# A minibinder against an anti-sigma factor antagonist

Target, the anti-sigma factor antagonist: MIARLGTLGQEHPVTGVTIWRGCAVVHLAGELDLHNAPLLHRTLIELIDGGCRRVVVDATGLNFCDSVGLGVLIDAFKSMHAFSGELRLAAPDRNVRATLRMTGLIDVLGVRDTLQEVLDEFAD

Starting binder, 88 residues: MIEIKSLKKIEEEGLPYVFVKFKYKGEEFEAYVMKSGNKFKATVFPDGDESPSDIESNFEDRKIQAKLIVAVLSNKELREEVEKKLEE

Co-folded model of the target and the binder:
């Protein structure tokens, strides 16, 4: 079954994008995996192409991420760095944090336990 | 399609995973496999000689990563062995 046929919004990993002092906060929920990672990729590319240079991926509602999902985050991280910008990840739950730790990405993505911690660092 | 080389139960953040080494089309890979309810989920990486945090490697192979996840999760022998390991 093609995910688009009746589950729009329920399978979409992005639940919203908010702007905070010129920073885009991309809110995720549910699972980020091979089936829906292209939707996040599109969101991030649109922000980057639109000139956004500070992105926080808010993982508060996210409870799983596979290697395709990680690849999207890393691709966006590299793109932001190429434009002298920054991409950070905030508030992963235990499962997502375990995945990031086992894959060595905690420091790469500048992970913090809360969204507010990342936003405070951006305000500086 | 995959050739299982080894399985090992591990724990990270207090959660159980099964670390799997396997071969696919002549190349070696690693996976962290978990069970959520009745469903299996996996994160797959190139062989352990290269870190998954190698940004260049990860970005170049997302199509391959998707194929590997499907190959791992569709393998019945692997699912049965993972379930056994998680019950230890």
């Amino acid at each position: 079954m093609i995910a688009r046929l009746g589950t729009l919004g329920q399978e979409h990993p992005v639940t919203g994008v908010t702007i905070w002092r010129g920073c885009a906060v991309v809110h995720l929920a549910g699972e980020l995996d091979l089936h829906n990672a292209p939707l996040l990729h599109r969101t991030l590319i649109e922000l980057i192409d639109g000139g956004c240079r500070r992105v926080v991926v808010d993982a508060t509602g996210l409870n799983f991420c596979d290697s395709v999902g990680l690849g999207v985050l890393i691709d966006a991280f590299k793109s932001m760095h190429a434009f002298s910008g920054e991409l950070r990840l905030a508030a992963p739950d235990r499962n997502v944090r375990a995945t990031l730790r086992m894959t060595g990405l905690i420091d790469v993505l500048g992970v913090r336990d809360t969204l507010q911690e990342v936003l405070d660092e951006f305000a500086d | 399609m995959i050739e299982i080389k080894s399985l090992k139960k591990i724990e990270e953040e207090g959660l159980p995973y099964v670390f799997v080494k396997f071969k696919y089309k002549g190349e070696e890979f690693e996976a962290y496999v978990m069970k959520s309810g009745n469903k299996f989920k996996a994160t797959v990486f190139p062989d352990g000689d290269e870190s998954p945090s190698d940004i260049e490697s990860n970005f170049e192979d997302r199509k391959i990563q998707a194929k590997l996840i499907v190959a791992v999760l569709s393998n019945k022998e692997l699912r049965e062995e993972v379930e056994k390991k998680l019950e230890e």

The site spanned the target's helical residues Ser67 to Lys78 and Arg94 to Thr103, along with loop residues including Leu34 and Phe64. The binder met it with a sheet and two helices. All structures and binding effects were predicted in silico, not measured. Each mutant was made from, and compared with, the best design so far: the incumbent.

## 1. Binder position 62

Lysine went in place of Arg62, which lay against the target's Gly71 and Val72. The mutant was classified as affinity-neutral in the prediction and was not kept. Lysine held both contacts, reached target Val68 and formed a salt bridge with Asp75. One long, positive side chain apparently substituted for another.

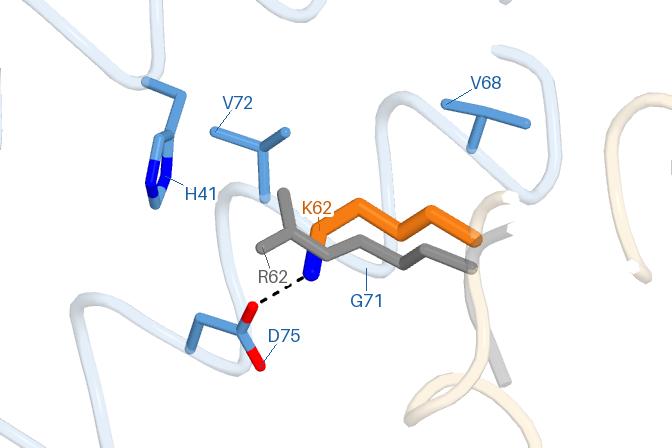
Lysine in place of Arg62, with the old side chain gray, the new one orange, and target residues including Gly71, Val72 and Asp75 blue. These views use one predicted model apiece and draw its polar contacts as dashes; the text counts only contacts that most of the models share.

## 2. Binder position 59

Lysine went in place of Phe59, whose ring rested on the target's Gly71 and Ile74. This variant was expected to bind about as well as the incumbent, which stayed. Lysine made no lasting contact, but binder Ser57 took over both partners and Phe45 reached target Leu70, perhaps compensating.

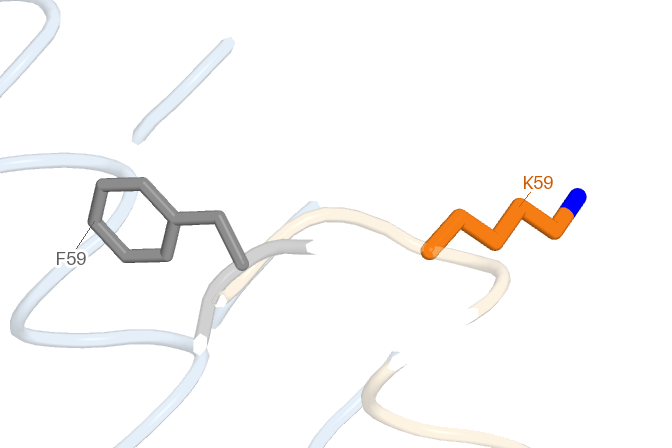
Lysine in place of Phe59, with the old binder laid onto the new pose and no target residue close enough to draw.

## 3. Binder positions 62 and 65

Leucine went in place of both Arg62, beside the target's Gly71 and Val72, and Gln65, which hydrogen-bonded to target Ser67. Predicted binding gave the incumbent a large advantage. The mutant could not be placed reliably on the target. Losing two polar side chains may have mattered, but their effects were not separated.

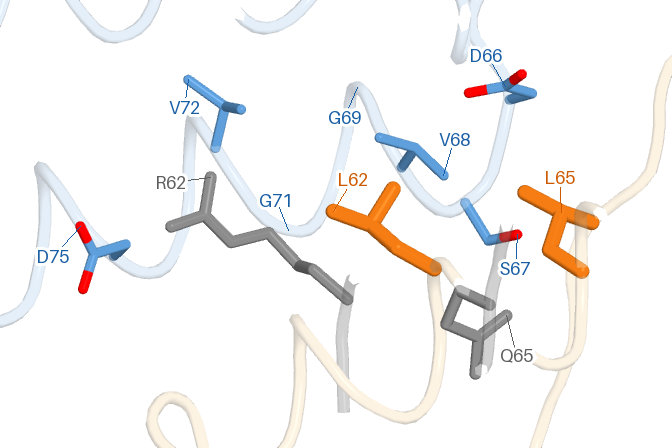
Leucine in place of Arg62 and Gln65, laid onto the earlier pose near target Ser67, Gly71 and Val72.

## 4. Binder positions 15 and 56

Valine went in place of Leu15, which touched the target's Arg94 and Asn95, and aspartate in place of Glu56, which grazed target Lys78. The pair was classified as affinity-reducing in the prediction. Its pose was uncertain; both mutations shortened a side chain, so lost reach was a possible cause.

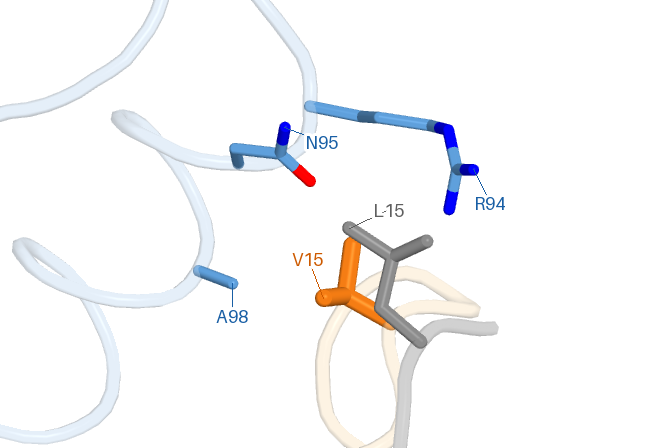
Valine in place of Leu15, near target Arg94, Asn95 and Ala98.

## 5. Binder positions 15 and 59

Arginine went in place of Leu15, next to the target's Arg94 and Asn95, and leucine in place of Phe59, over target Gly71 and Ile74. The variant was expected to bind far less tightly than the incumbent. No dependable pose emerged. Repulsion from target Arg94 was plausible, though neither mutation was tested alone.

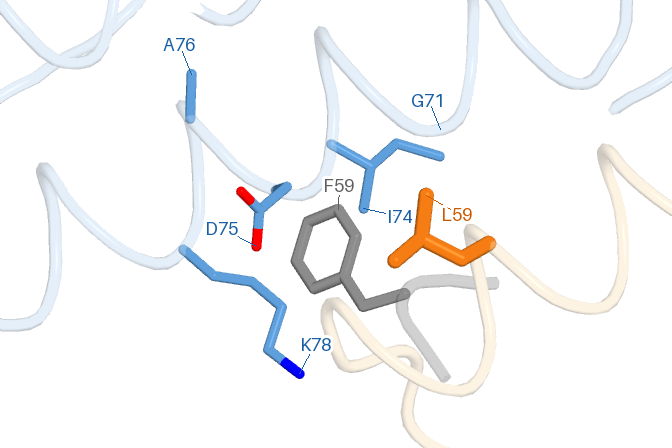
Leucine in place of Phe59, laid onto the earlier pose near target Gly71 and Ile74.

## 6. Binder positions 17 and 56

Leucine went in place of Tyr17, which hydrogen-bonded to the target's Asn95 and covered Ala98 and Met102. Glutamine went in place of Glu56, at the fringe of target Lys78. In computed binding, the advantage went to the incumbent. The mutant's placement was unresolved; leucine could not supply tyrosine's hydrogen bond, which may have contributed.

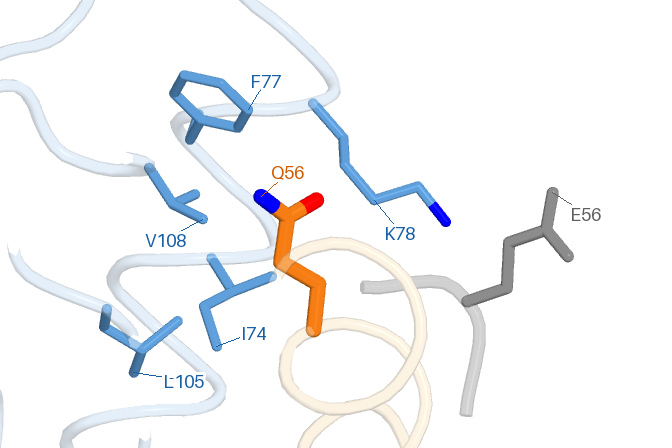
Glutamine in place of Glu56, laid onto the earlier pose near target Ile74, Phe77 and Lys78.

## 7. Binder positions 43, 45, 56 and 62

Alanine went in place of Thr43, tyrosine in place of Phe45, aspartate in place of Glu56 and leucine in place of Arg62. On the target, Thr43 had hydrogen-bonded to the Cys65 backbone and touched Ser67, Phe45 had met Thr103, Glu56 had brushed Lys78, and Arg62 had covered Gly71 and Val72. The prediction classed this mutant as strongly affinity-reducing. Without a trustworthy pose, no cause could be assigned, although both mutants carrying Leu62 had now fared badly.

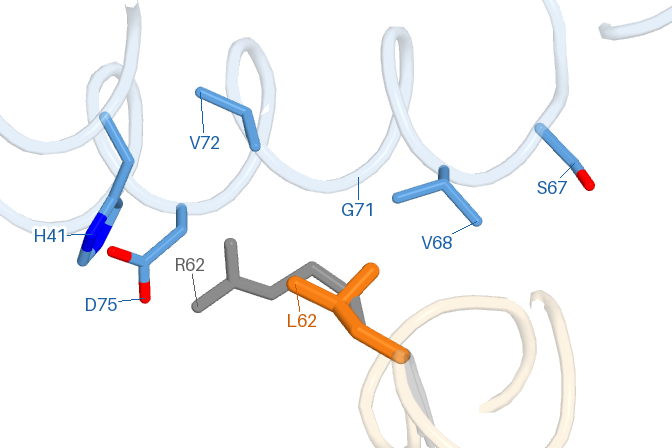
Leucine in place of Arg62, near target Val68, Gly71, Val72 and Asp75.

## 8. Binder position 32

Phenylalanine went in place of Tyr32, which lay against the target's Met102 and hydrogen-bonded to its backbone. The variant was predicted to bind more tightly and became the incumbent. The ring stayed on Met102 without the hydrogen bond, and binder Glu60 gained a salt bridge with target Lys78. The hydroxyl may not have repaid the cost of removing it from water.

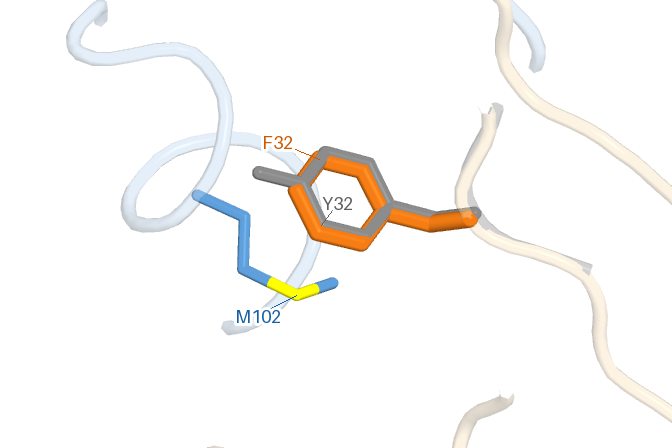
Phenylalanine in place of Tyr32, beside target Met102.

## 9. Binder positions 19, 43, 56 and 64

Leucine went in place of Phe19, isoleucine in place of Thr43, methionine in place of Glu56 and threonine in place of Ile64. Thr43 had touched the target's Ser67, and Glu56 by now touched Ile74, Lys78 and Val108; the other two had no persistent contacts. Modelled binding gave the variant a large advantage, and all four mutations were carried forward.

Ile43 spread across the target's Phe64, Asp66, Ser67 and Thr99, while Met56 added Phe77 to its predecessor's partners. Leu19 and Thr64 stayed off the interface. Better burial of nonpolar surface was a likely reason, but no single mutation could be credited.

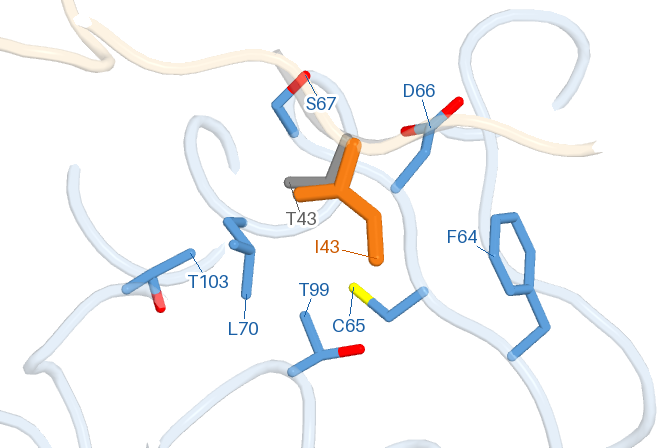
Isoleucine in place of Thr43, among target residues including Phe64, Asp66, Ser67 and Thr99.

## 10. Binder positions 56 and 59

Phenylalanine went in place of Met56, which contacted the target's Ile74, Phe77, Lys78 and Val108. Proline went in place of Phe59, now seated on target Ser67, Leu70, Thr103 and Leu105. The computed classification was strongly affinity-reducing. Pro59 lost contact, Phe56 moved to target Ser67, Thr103 and Leu105, and binder Glu60 lost its salt bridge. Proline, lacking a backbone hydrogen-bond donor, may have distorted the first helix.

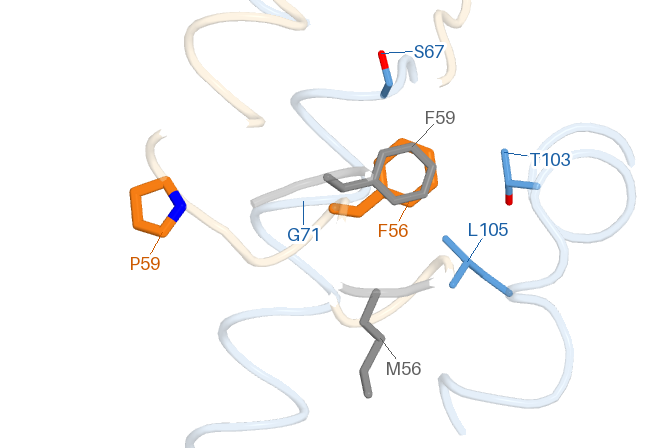
Phenylalanine in place of Met56 and proline in place of Phe59, with the old binder laid onto the new pose near target Ser67, Thr103 and Leu105.

## 11. Binder positions 15 and 65

Proline went in place of Leu15, against the target's Arg94 and Asn95, and asparagine in place of Gln65, the hydrogen-bond partner of target Ser67. The variant was expected to bind less tightly than the incumbent. Pro15 kept only Asn95, Asn65 touched Ser67 without the bond, and binder Glu12 lost its contacts. Proline may have disturbed the edge of the sheet.

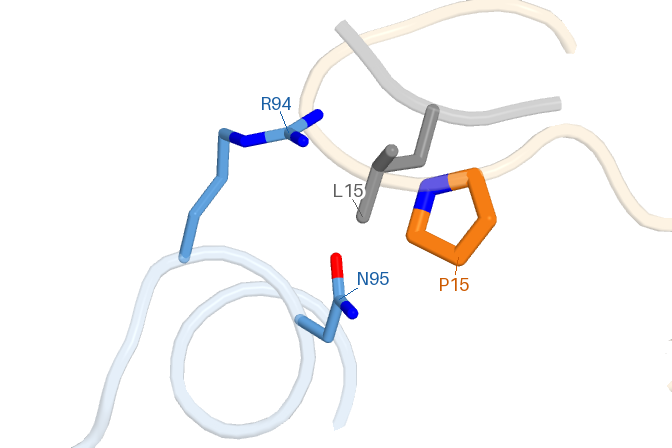
Proline in place of Leu15, beside target Arg94 and Asn95.

## 12. Binder positions 60 and 70

Tyrosine went in place of Glu60, which paired with the target's Lys78, and leucine in place of Val70, which scarcely reached target Leu34. The predicted advantage lay with the incumbent. Leu70 settled against Leu34, but Tyr60 found no partner, and binder Phe59 left target Thr103 and Leu105. Those losses probably outweighed the added packing.

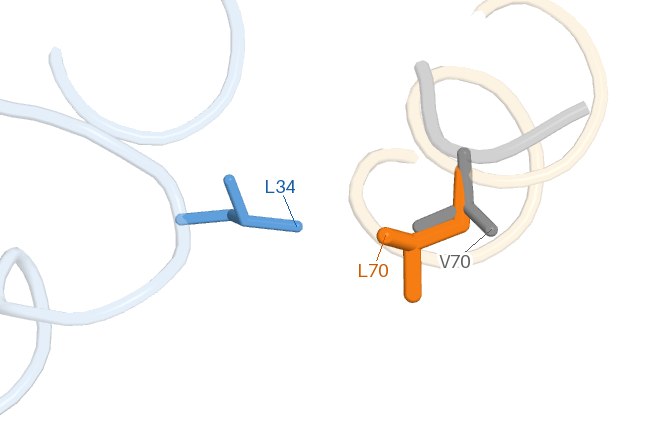
Leucine in place of Val70, beside target Leu34.

## 13. Binder position 62

Phenylalanine went in place of Arg62, then touching the target's Val68, Gly71 and Val72. This mutation was predicted to be affinity-reducing. The ring kept Gly71 and Val72 and exchanged Val68 for His41. Given lysine's earlier tie, the position seemed to prefer a flexible, positive side chain, perhaps because target Asp75 lay nearby.

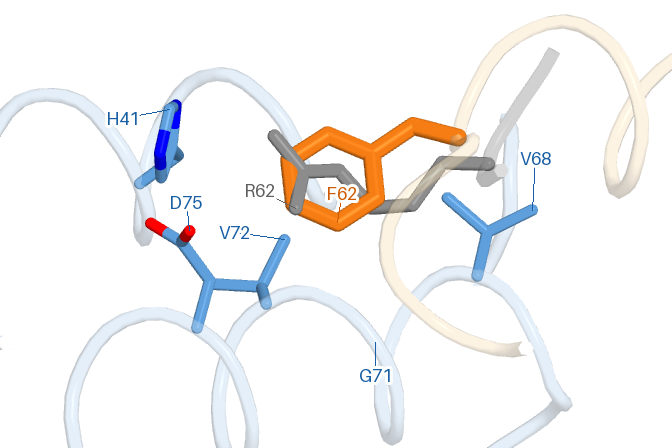
Phenylalanine in place of Arg62, near target His41, Gly71, Val72 and Asp75.

## 14. Binder position 12

Aspartate went in place of Glu12, which lay across the target's Ala98, Arg101 and Met102. The variant was predicted to bind less tightly than the incumbent. Aspartate kept Ala98 and formed a salt bridge with Arg101 but lost Met102, while binder Glu13 lost packing against target Arg97 and Ala98. With charge unchanged, the shorter reach was the likely problem.

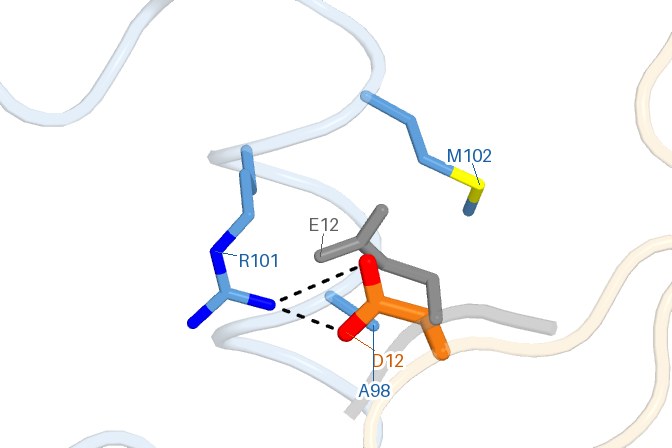
Aspartate in place of Glu12, near target Ala98, Arg101 and Met102.

## 15. Binder positions 32 and 65

Leucine went in place of both Phe32, on the target's Met102, and Gln65, hydrogen-bonded to target Ser67. Computed binding was roughly a tie, so the incumbent stayed. Each leucine touched its predecessor's partner, though the hydrogen bond vanished. Neither the ring nor that bond appeared essential, unless contacts gained elsewhere, such as binder Ile10 on Met102, masked a cost.

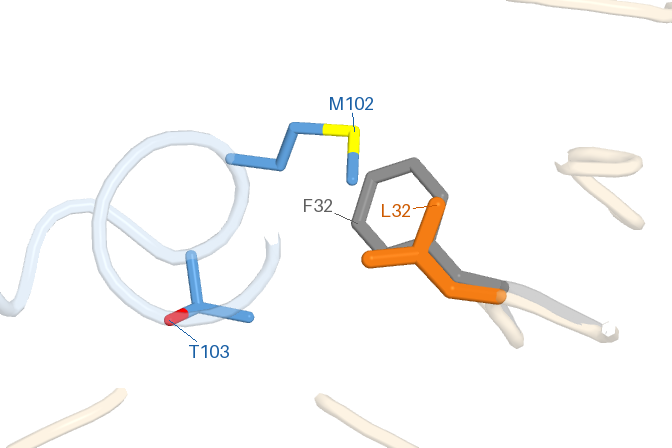
Leucine in place of Phe32, near target Met102 and Thr103.

## 16. Binder positions 45 and 53

Methionine went in place of Phe45 and glutamate in place of Ser53; neither old residue held a stable target contact in the incumbent. The pair was predicted to be affinity-enhancing, and the mutant became the incumbent. Met45 reached target Thr103, while Glu53 made no lasting contact. Binder Ile55 also met target Gly104, and Arg62 hydrogen-bonded to the Gly71 backbone. Methionine's flexibility may have improved the fit, but its contribution was not isolated.

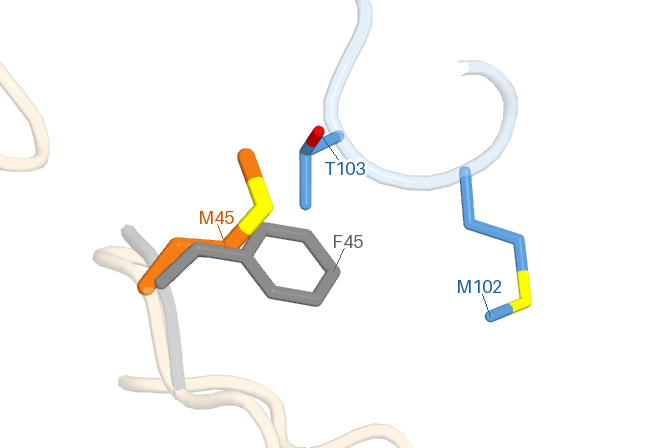
Methionine in place of Phe45, near target Met102 and Thr103.

## 17. Binder positions 17, 38, 59 and 62

Phenylalanine went in place of Tyr17, aspartate in place of Asn38, proline in place of Phe59 and lysine in place of Arg62. On the target, Tyr17 and Arg62 had hydrogen-bonded to Asn95 and Gly71 respectively, and Phe59 had covered Ser67, Leu70, Ile74, Thr103 and Leu105; Asn38 had no regular partner. The variant was expected to bind far less tightly than the incumbent.

Both hydrogen bonds disappeared, Lys62 held only a salt bridge with target Asp75, and neither Asp38 nor Pro59 engaged. Binder Ile55 and Met56 also lost contacts, again suggesting that proline had disrupted their helix.

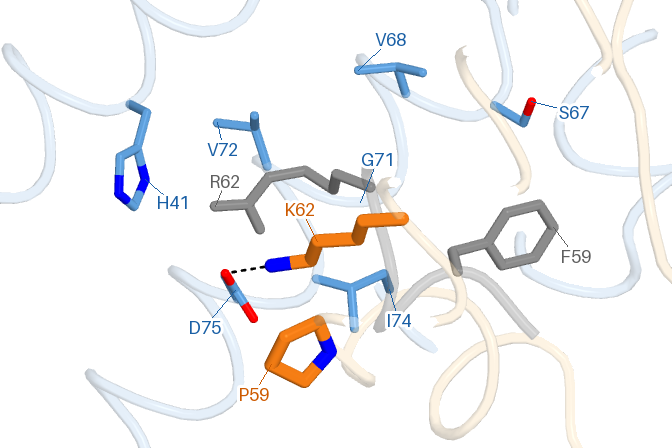
Lysine in place of Arg62 and proline in place of Phe59, near target Ser67, Gly71, Ile74 and Asp75.

## 18. Binder positions 12, 34, 59 and 69

Glutamine went in place of Glu12, lysine in place of Met34, tyrosine in place of Phe59 and valine in place of Ile69. On the target, the old residues had touched, respectively, Ala98, Arg101 and Met102; Phe64 and Asn95; the patch around Leu70 and Thr103; and Leu34 and Asp66. Predicted binding heavily favored the incumbent.

Gln12 kept its contacts, and Lys34 stayed on Phe64 and hydrogen-bonded to Asn95. However, Tyr59 lost Thr103 and Leu105, and Val69 lost Asp66. Thinner packing and a more positive charge near the target's arginines could both have contributed.

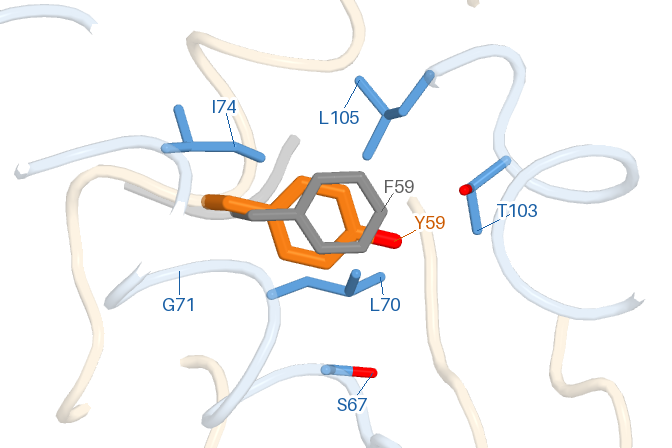
Tyrosine in place of Phe59, near target Leu70, Ile74, Thr103 and Leu105.

## The final design

Mutant 16 was the overall best, with a confidently modelled interface and far better predicted binding than the start. It carried Leu19, Phe32, Ile43, Met45, Glu53, Met56 and Thr64.

Final binder: MIEIKSLKKIEEEGLPYVLVKFKYKGEEFEAFVMKSGNKFKAIVMPDGDESPEDIMSNFEDRKTQAKLIVAVLSNKELREEVEKKLEE

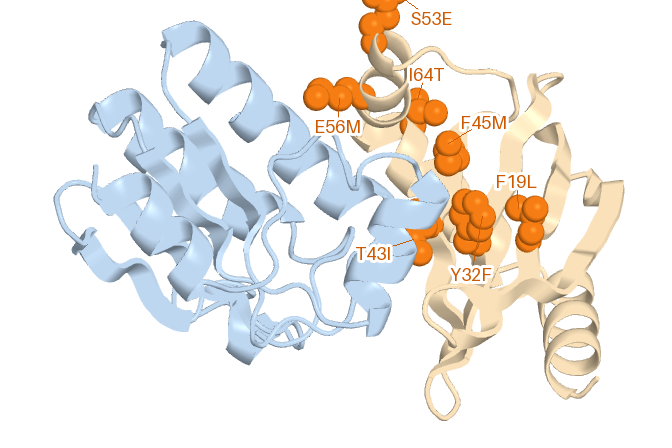
The final complex, with the target pale blue, the binder pale orange and side chains that differ from the start as orange spheres.

## What the target wants

The predictions favored nonpolar side chains at the binder's core contacts: phenylalanine or leucine at 32 against target Met102, Ile43 beside Phe64 and Thr99, Met45 on Thr103, and Met56 against Ile74 and Phe77. The last three arrived with other mutations, so their individual worth remained uncertain. Binder Phe59, replaceable at first, later bridged target Leu70, Ile74 and Leu105.

Around this core, the predictions favored full-length glutamate at binder position 12 and a long, positive side chain at 62. The best design also kept Glu13 paired with target Arg97 and Arg101, Lys41 with Glu31, Glu60 with Lys78, and Leu15 and Tyr17 against Asn95.

The clearest choices to avoid were aspartate at 12, phenylalanine at 62 and the original tyrosine at 32. On evidence from combined mutations only, the predictions also disfavored proline at 59, leucine at 62, and replacing Leu15 or Tyr17.